# Mutating a minibinder against a Barnesiella DUF551 protein

The starting design was a 94-residue helical minibinder that sat against its target, a DUF551 domain-containing protein from Barnesiella sp. WM24, mainly through helix 3, helix 4 and the following loop.

Target sequence: MLTIAPNPQQPTQMGNEWIKVSECLPPMGARVLMCIKEPKMARQSIIIGKRIPHDTTDPNNPRWHWSQVVRDTDVTHWQRLPQLPNDNG

Starting design: GLEELKKLLPSMDPKKLRGVAERGVEYAKNDELTSETMSNLVDDLADVNKPAAEILREMFRFFDQFSPEEKKERKRQAKEFFEAALKYVKEAEQ

Folding the sequences together gives this model.
Amino acid sequence: MLTIAPNPQQPTQMGNEWIKVSECLPPMGARVLMCIKEPKMARQSIIIGKRIPHDTTDPNNPRWHWSQVVRDTDVTHWQRLPQLPNDNG
Amino acid sequence: GLEELKKLLPSMDPKKLRGVAERGVEYAKNDELTSETMSNLVDDLADVNKPAAEILREMFRFFDQFSPEEKKERKRQAKEFFEAALKYVKEAEQ
């Protein structure tokens, strides 16, 4: 009997997935990876940032921005920060 | 950068500019020009003059990635702009 291919259930180390900001936003103030795509450039950038409340916002009409002084519409995706390494001394 | 930003001041409505200028000077005085406060100031400046807001955004984009020396220089430039803006507003009220 021929041996079948390696177990397809073998864990892959697929990391976090990029989440579209149009589908879901991170909690306010949580540090995340931000993926930034400028409309007229080929490049993307990844930077750590967060959603921050606007300091002059009317409580009945709250506003927020992405940190790092980016254009909010250029932030396309976010991702949780990776888990810190675990080190046994 | 700073010179281009200052050249736009005469095109700004001083009544709309006053709040941004006052808060910008206040933050600069208290050493509170950060990526967070600058994000808010740029957004408010965009309601006054979009080209100026874009110049200020470019000066501070990804601010936390700057070296300490670059951070100091960008904060100094922003302080100078907000002081010039406040002076312009006060002169327009006379």

On binder helix 3, E36 paired with target K50, while N40, D43 and D44 gathered around target H54. Binder V42, R57 and F60 surrounded target V69. In the binder's loop, R61 paired with target E38, and F62 lay on a largely hydrophobic patch of target I36, S45, I47 and V70. All structures and outcomes here are a structural model's predictions, unverified by measurement.

## F62K

Judged against the starting design, F62K greatly diminished predicted binding. F62 had covered the hydrophobic patch and shared a backbone hydrogen bond with target Q68. The mutant could not be placed reliably, probably because burying a charge among nonpolar side chains is costly.

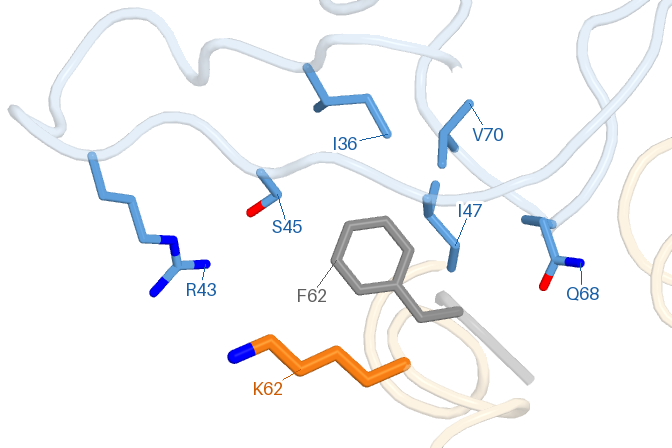
F62K laid onto the earlier pose, with the old side chain gray, the new one orange and target residues, including I36, I47 and V70, blue. Dashes in these pictures mark polar contacts in a single prediction; the text goes by what most predictions agree on, which may be fewer bonds.

## R23N + D44E

The binder with R23N + D44E was expected to bind less avidly than the current lead, still the starting design. N23 lost arginine's contact with target T56, and E44 only grazed target H54, to which D44 had hydrogen-bonded. Binder Y27 and N40 also lost contacts with target D55. Either mutation could have been responsible.

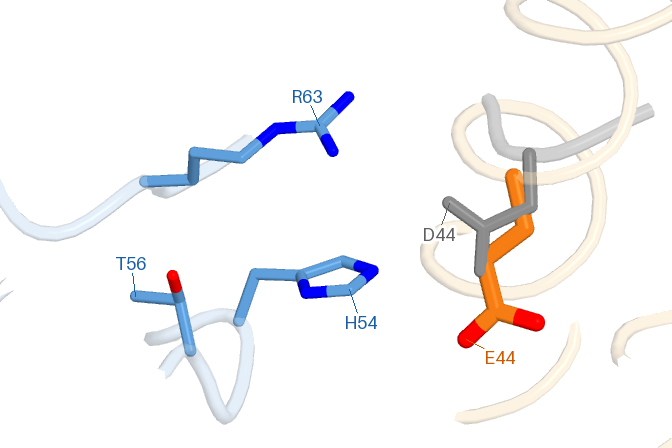
D44E beside target H54, T56 and R63.

## E36Y

According to the structural model, E36Y sharply decreased binding. Glutamate had rested against target I52 and formed a salt bridge with target K50. The mutant had no dependable pose, suggesting that a bulky, neutral ring suited this spot poorly.

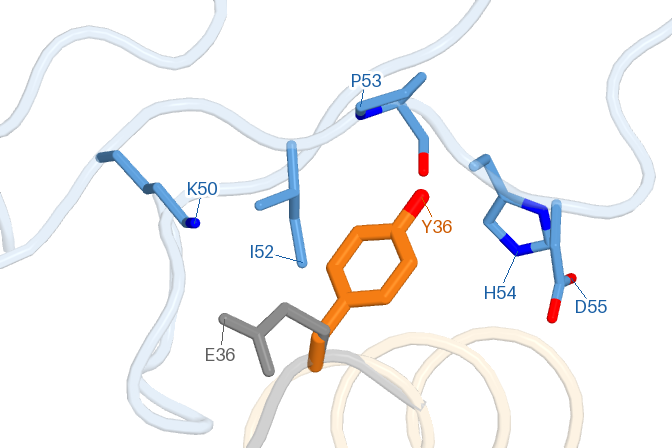
E36Y laid onto the earlier pose, near target K50 and I52.

## F62G

Within the binder, the F62G change decreased predicted affinity. Glycine kept the backbone hydrogen bond to target Q68 but left the hydrophobic patch bare, and binder D43 lost its salt bridge to target R63. Backbone pairing alone apparently could not replace a nonpolar side chain.

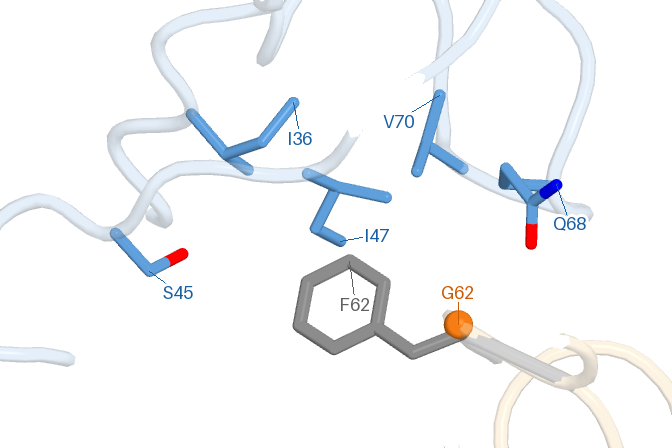
F62G with target I36, I47, Q68 and V70.

## D64Q

As a result of D64Q, computed affinity decreased. Aspartate had leaned on target Q68 and hydrogen-bonded to it through both backbone and side chain. The longer glutamine kept only the side-chain bond, which suggested a looser fit.

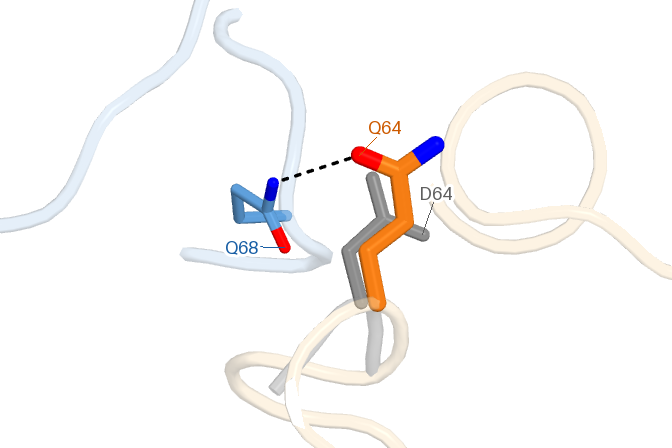
D64Q beside target Q68.

## E36L

Compared with the current lead, E36L diminished modelled binding. Leucine could in principle lie against target I52 as glutamate had, but offered no charge to target K50. The mutant's placement was uncertain, so this explanation remained tentative.

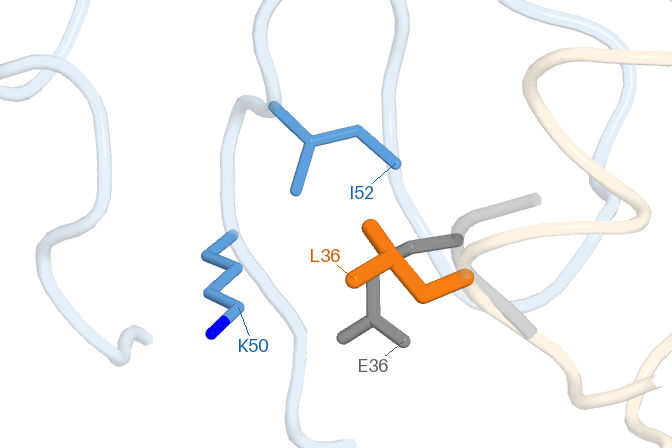
E36L with target K50 and I52.

## R61D

The R61D mutant was predicted to bind far less avidly than the current lead. Arginine had formed a salt bridge with target E38, and with aspartate no trustworthy pose emerged. Setting one acid against another was the likely cause.

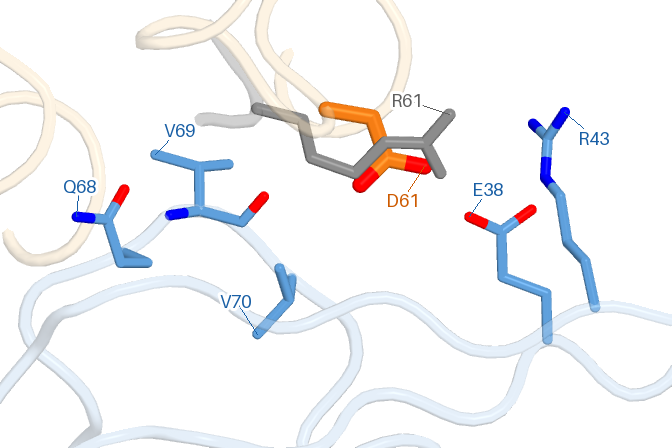
R61D near target E38, R43 and V70.

## R57Y

In the model, R57Y decreased binding. Tyrosine still lay along target V69 and R71, reached target V70 and hydrogen-bonded to target E38, but arginine's bond to the V70 backbone was gone. Binder E58 gained a salt bridge with target R43 while nearing the like-charged target E38. The lost bond and this repulsion may have outweighed the gains.

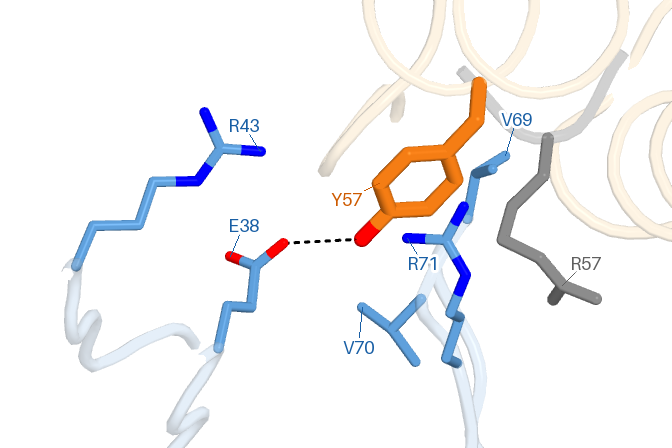
R57Y among target E38, V69, V70 and R71.

## N40S

The N40S change increased the binder's predicted affinity. Asparagine had touched target H54 and D55, whereas serine settled against target H65. Binder S39 traded its hydrogen bond to the target V69 backbone for bonds to target H65 and the W66 backbone, and binder E36 met target S67. The smaller residue seemed to let helix 3 reseat, and this mutant became the current lead.

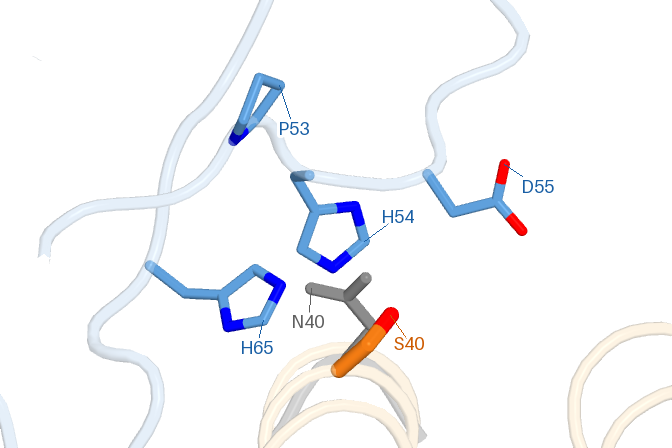
N40S with target H54, D55 and H65.

## M38F

With M38F, modelled affinity fell steeply. Both side chains merely brushed target V69, and binder D43 even regained contact with target H54. The interface contacts did not explain the drop.

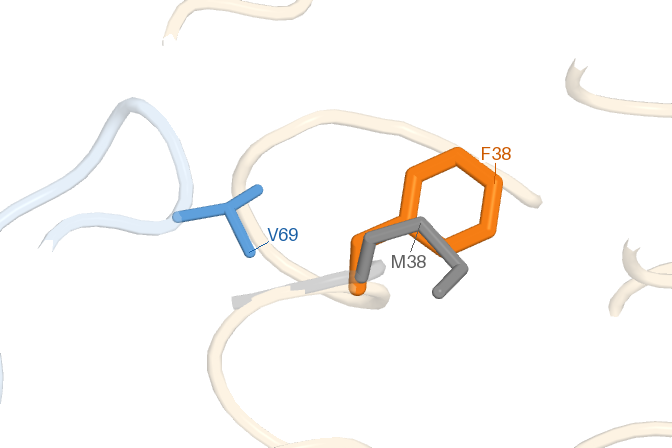
M38F near target V69.

## R61Y

Judged against the current lead, R61Y conferred improved predicted binding. Tyrosine gave up the salt bridge to target E38 but lay against target E38, V70 and R71, hydrogen-bonding to target D74 and the R71 backbone. A ring with a polar tip apparently suited this mixed surface, even though binder E54 lost its salt bridge to target R71. The current lead became N40S + R61Y.

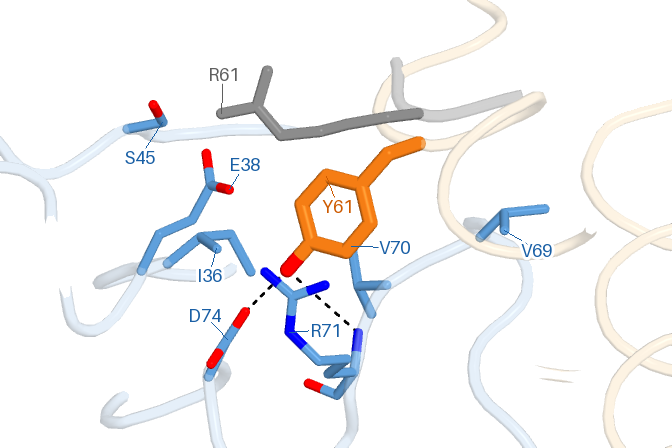
R61Y among target E38, V70, R71 and D74.

## E36A + F60N

The binder with E36A + F60N was expected to bind less avidly than the current lead. A36 kept the lead's backbone hydrogen bond with target S67 but lost contact with target I52. N60 scarcely reached target V69, where phenylalanine had rested. Either loss of packing could have mattered.

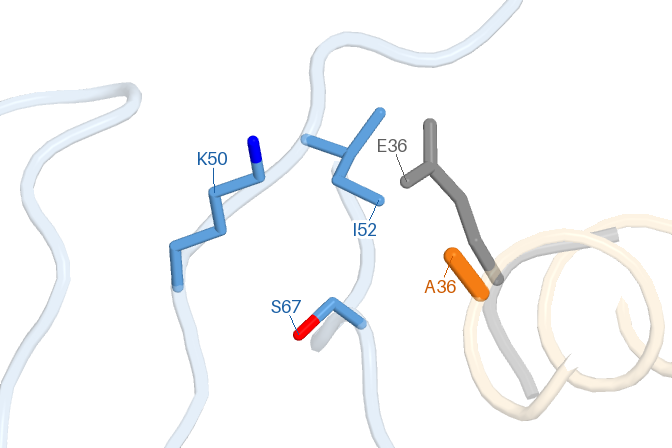
E36A with target K50, I52 and S67.

## Q65N

According to the model, Q65N decreased binding. In the current lead, glutamine made only glancing contact with target I47, and asparagine did the same, leaving the cause unclear.

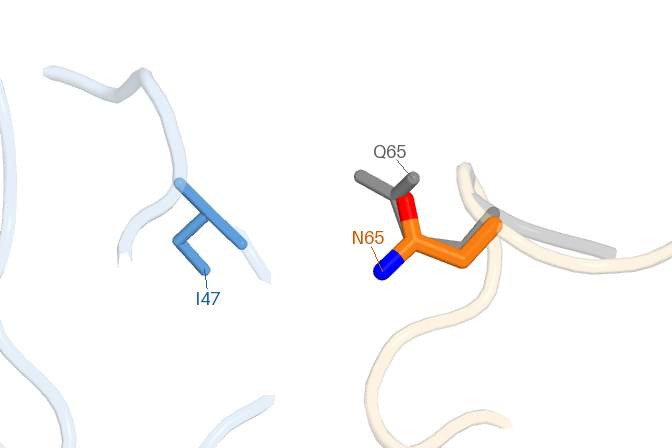
Q65N beside target I47.

## S39D

The S39D change greatly decreased computed affinity. Serine's hydrogen bonds to target H65 and the W66 backbone gave way to broader packing and a bond to the target V69 backbone. Binder E36 and Y61 also lost their bonds to the target backbone. A larger, charged group probably disturbed a closely fitted polar site.

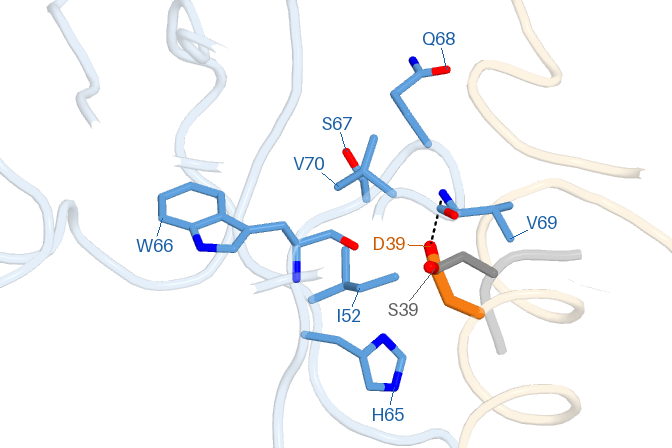
S39D among target H65, W66, S67 and V69.

## F60V

As a result of F60V, predicted affinity decreased. Valine still touched target V69, but binder R57 no longer did, and binder S39 lost its bond to target H65. Although polar contacts formed elsewhere, the smaller side chain may have supported this region less well.

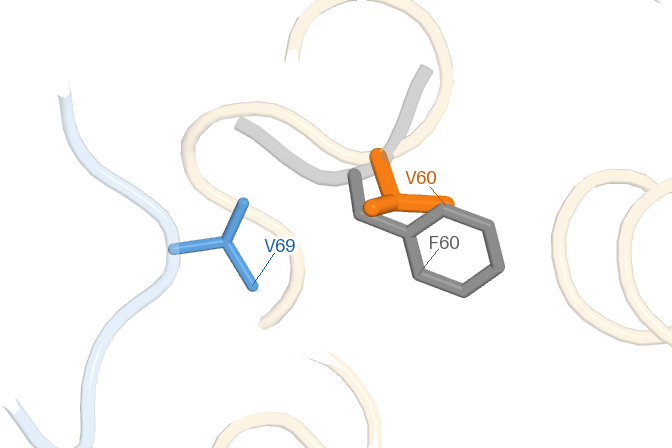
F60V beside target V69.

## F60T + Y61R

Relative to the current lead, F60T + Y61R diminished modelled binding. Threonine stayed in contact with target V69. Arginine restored the salt bridge to target E38 but gave up tyrosine's packing and its bonds to target R71 and D74. This agreed with the earlier preference for Y61, though F60T may also have contributed.

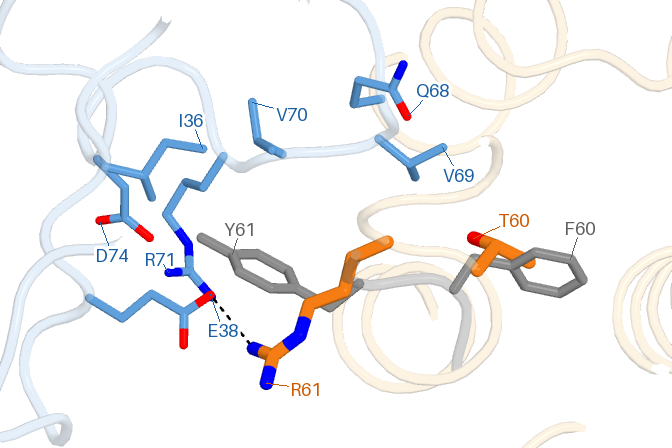
F60T + Y61R with target E38, V69, R71 and D74.

## S35Q

The S35Q mutant was predicted to bind far less avidly than the current lead. Serine had touched target Q68, and glutamine reached on to target V69 and bonded to its backbone. However, binder F62 lost contact with target V70, and binder D64 lost its bond to target Q68. The longer side chain may have displaced the binder's loop.

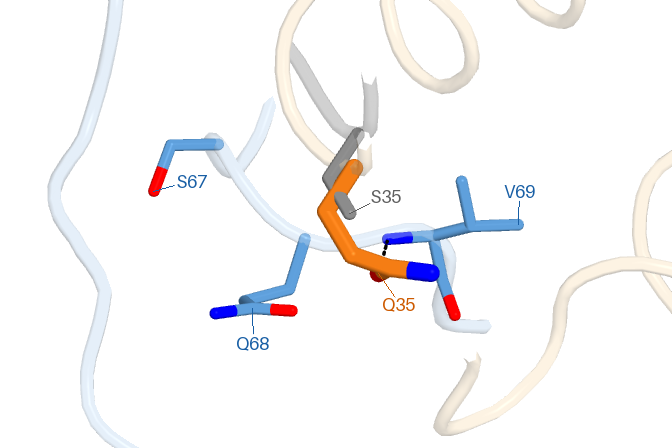
S35Q with target S67, Q68 and V69.

## E36F + D64N

In the structural model, E36F + D64N sharply decreased binding. E36 had contacted target I52 and S67, and D64 had hydrogen-bonded to target Q68, but the mutant could not be positioned with confidence. The resemblance to E36Y pointed to the aromatic ring, without excluding D64N.

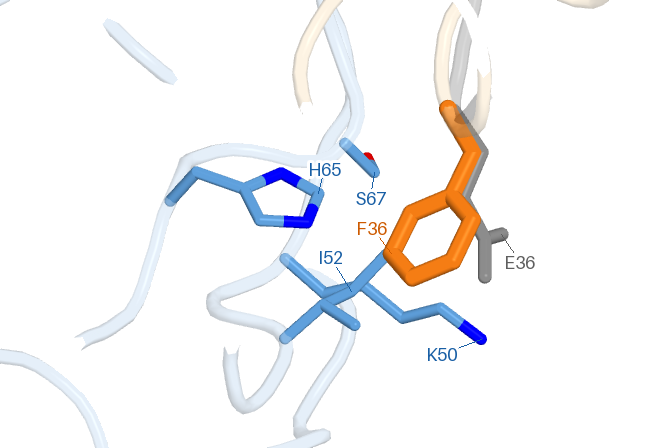
E36F laid onto the earlier pose, near target K50, I52 and S67.

## D43F + F62L

Within the binder, D43F + F62L increased predicted affinity. D43 had touched only target H54, whereas F43 spread across target H54, R63, W64 and H65, a ring-rich surface plausibly suited to phenylalanine. L62 kept target I47 and the lead's backbone hydrogen bond with target V69 but released the rest of the hydrophobic patch. Neither mutation was tried alone, so the gain belonged to the pair, and both were kept.

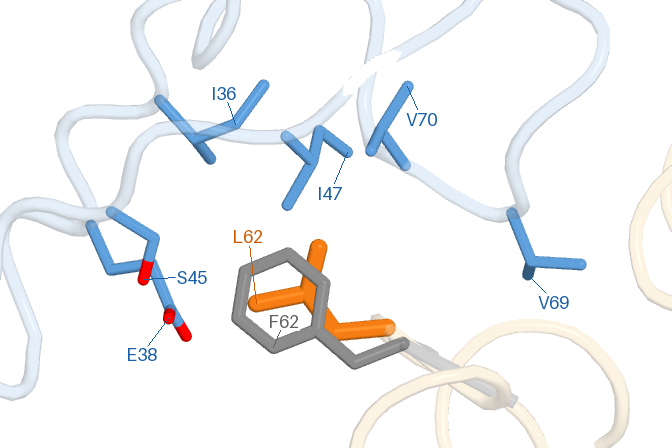
F62L with target I36, I47, V69 and V70.

## N40S + D43F + R61Y + F62L

The best design overall carried these four mutations. It was predicted to bind far better than the starting design, and its interface was modelled with confidence.

Final design: GLEELKKLLPSMDPKKLRGVAERGVEYAKNDELTSETMSSLVFDLADVNKPAAEILREMFYLFDQFSPEEKKERKRQAKEFFEAALKYVKEAEQ

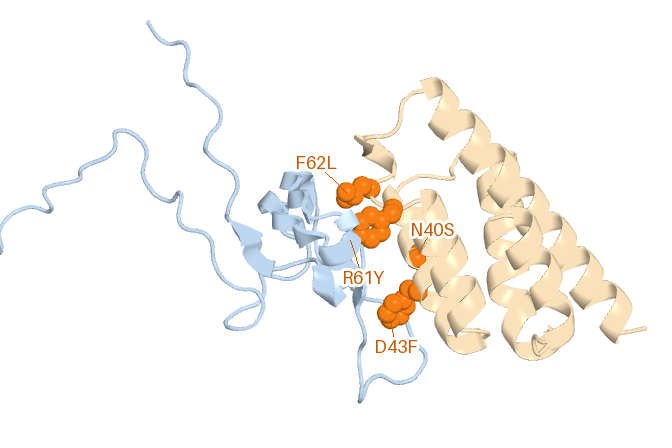
The final complex, with the target pale blue, the binder pale orange and the side chains changed from the start as orange spheres.

## What this target wants from a binder

The predictions favored a binder that followed the target from H65 to R71 and hydrogen-bonded to its backbone, here through binder E36, S39, R57, Y61 and L62. On binder helix 3, they preferred small serines at 35, 39 and 40, glutamate at 36 and methionine over phenylalanine at 38. Phenylalanine at 43 was favored in combination with L62.

Further along the binder, they favored arginine at 57 and phenylalanine at 60 around target V69, tyrosine at 61 reaching target D74, a hydrophobic residue at 62 against target I47, and aspartate at 64 beside target Q68.

They argued against aromatic residues at binder position 36, lysine or glycine at 62, aspartate at 39 or 61, and glutamine at 35. Extra local contacts were no guarantee of better predicted binding, particularly when they came at the cost of established hydrogen bonds.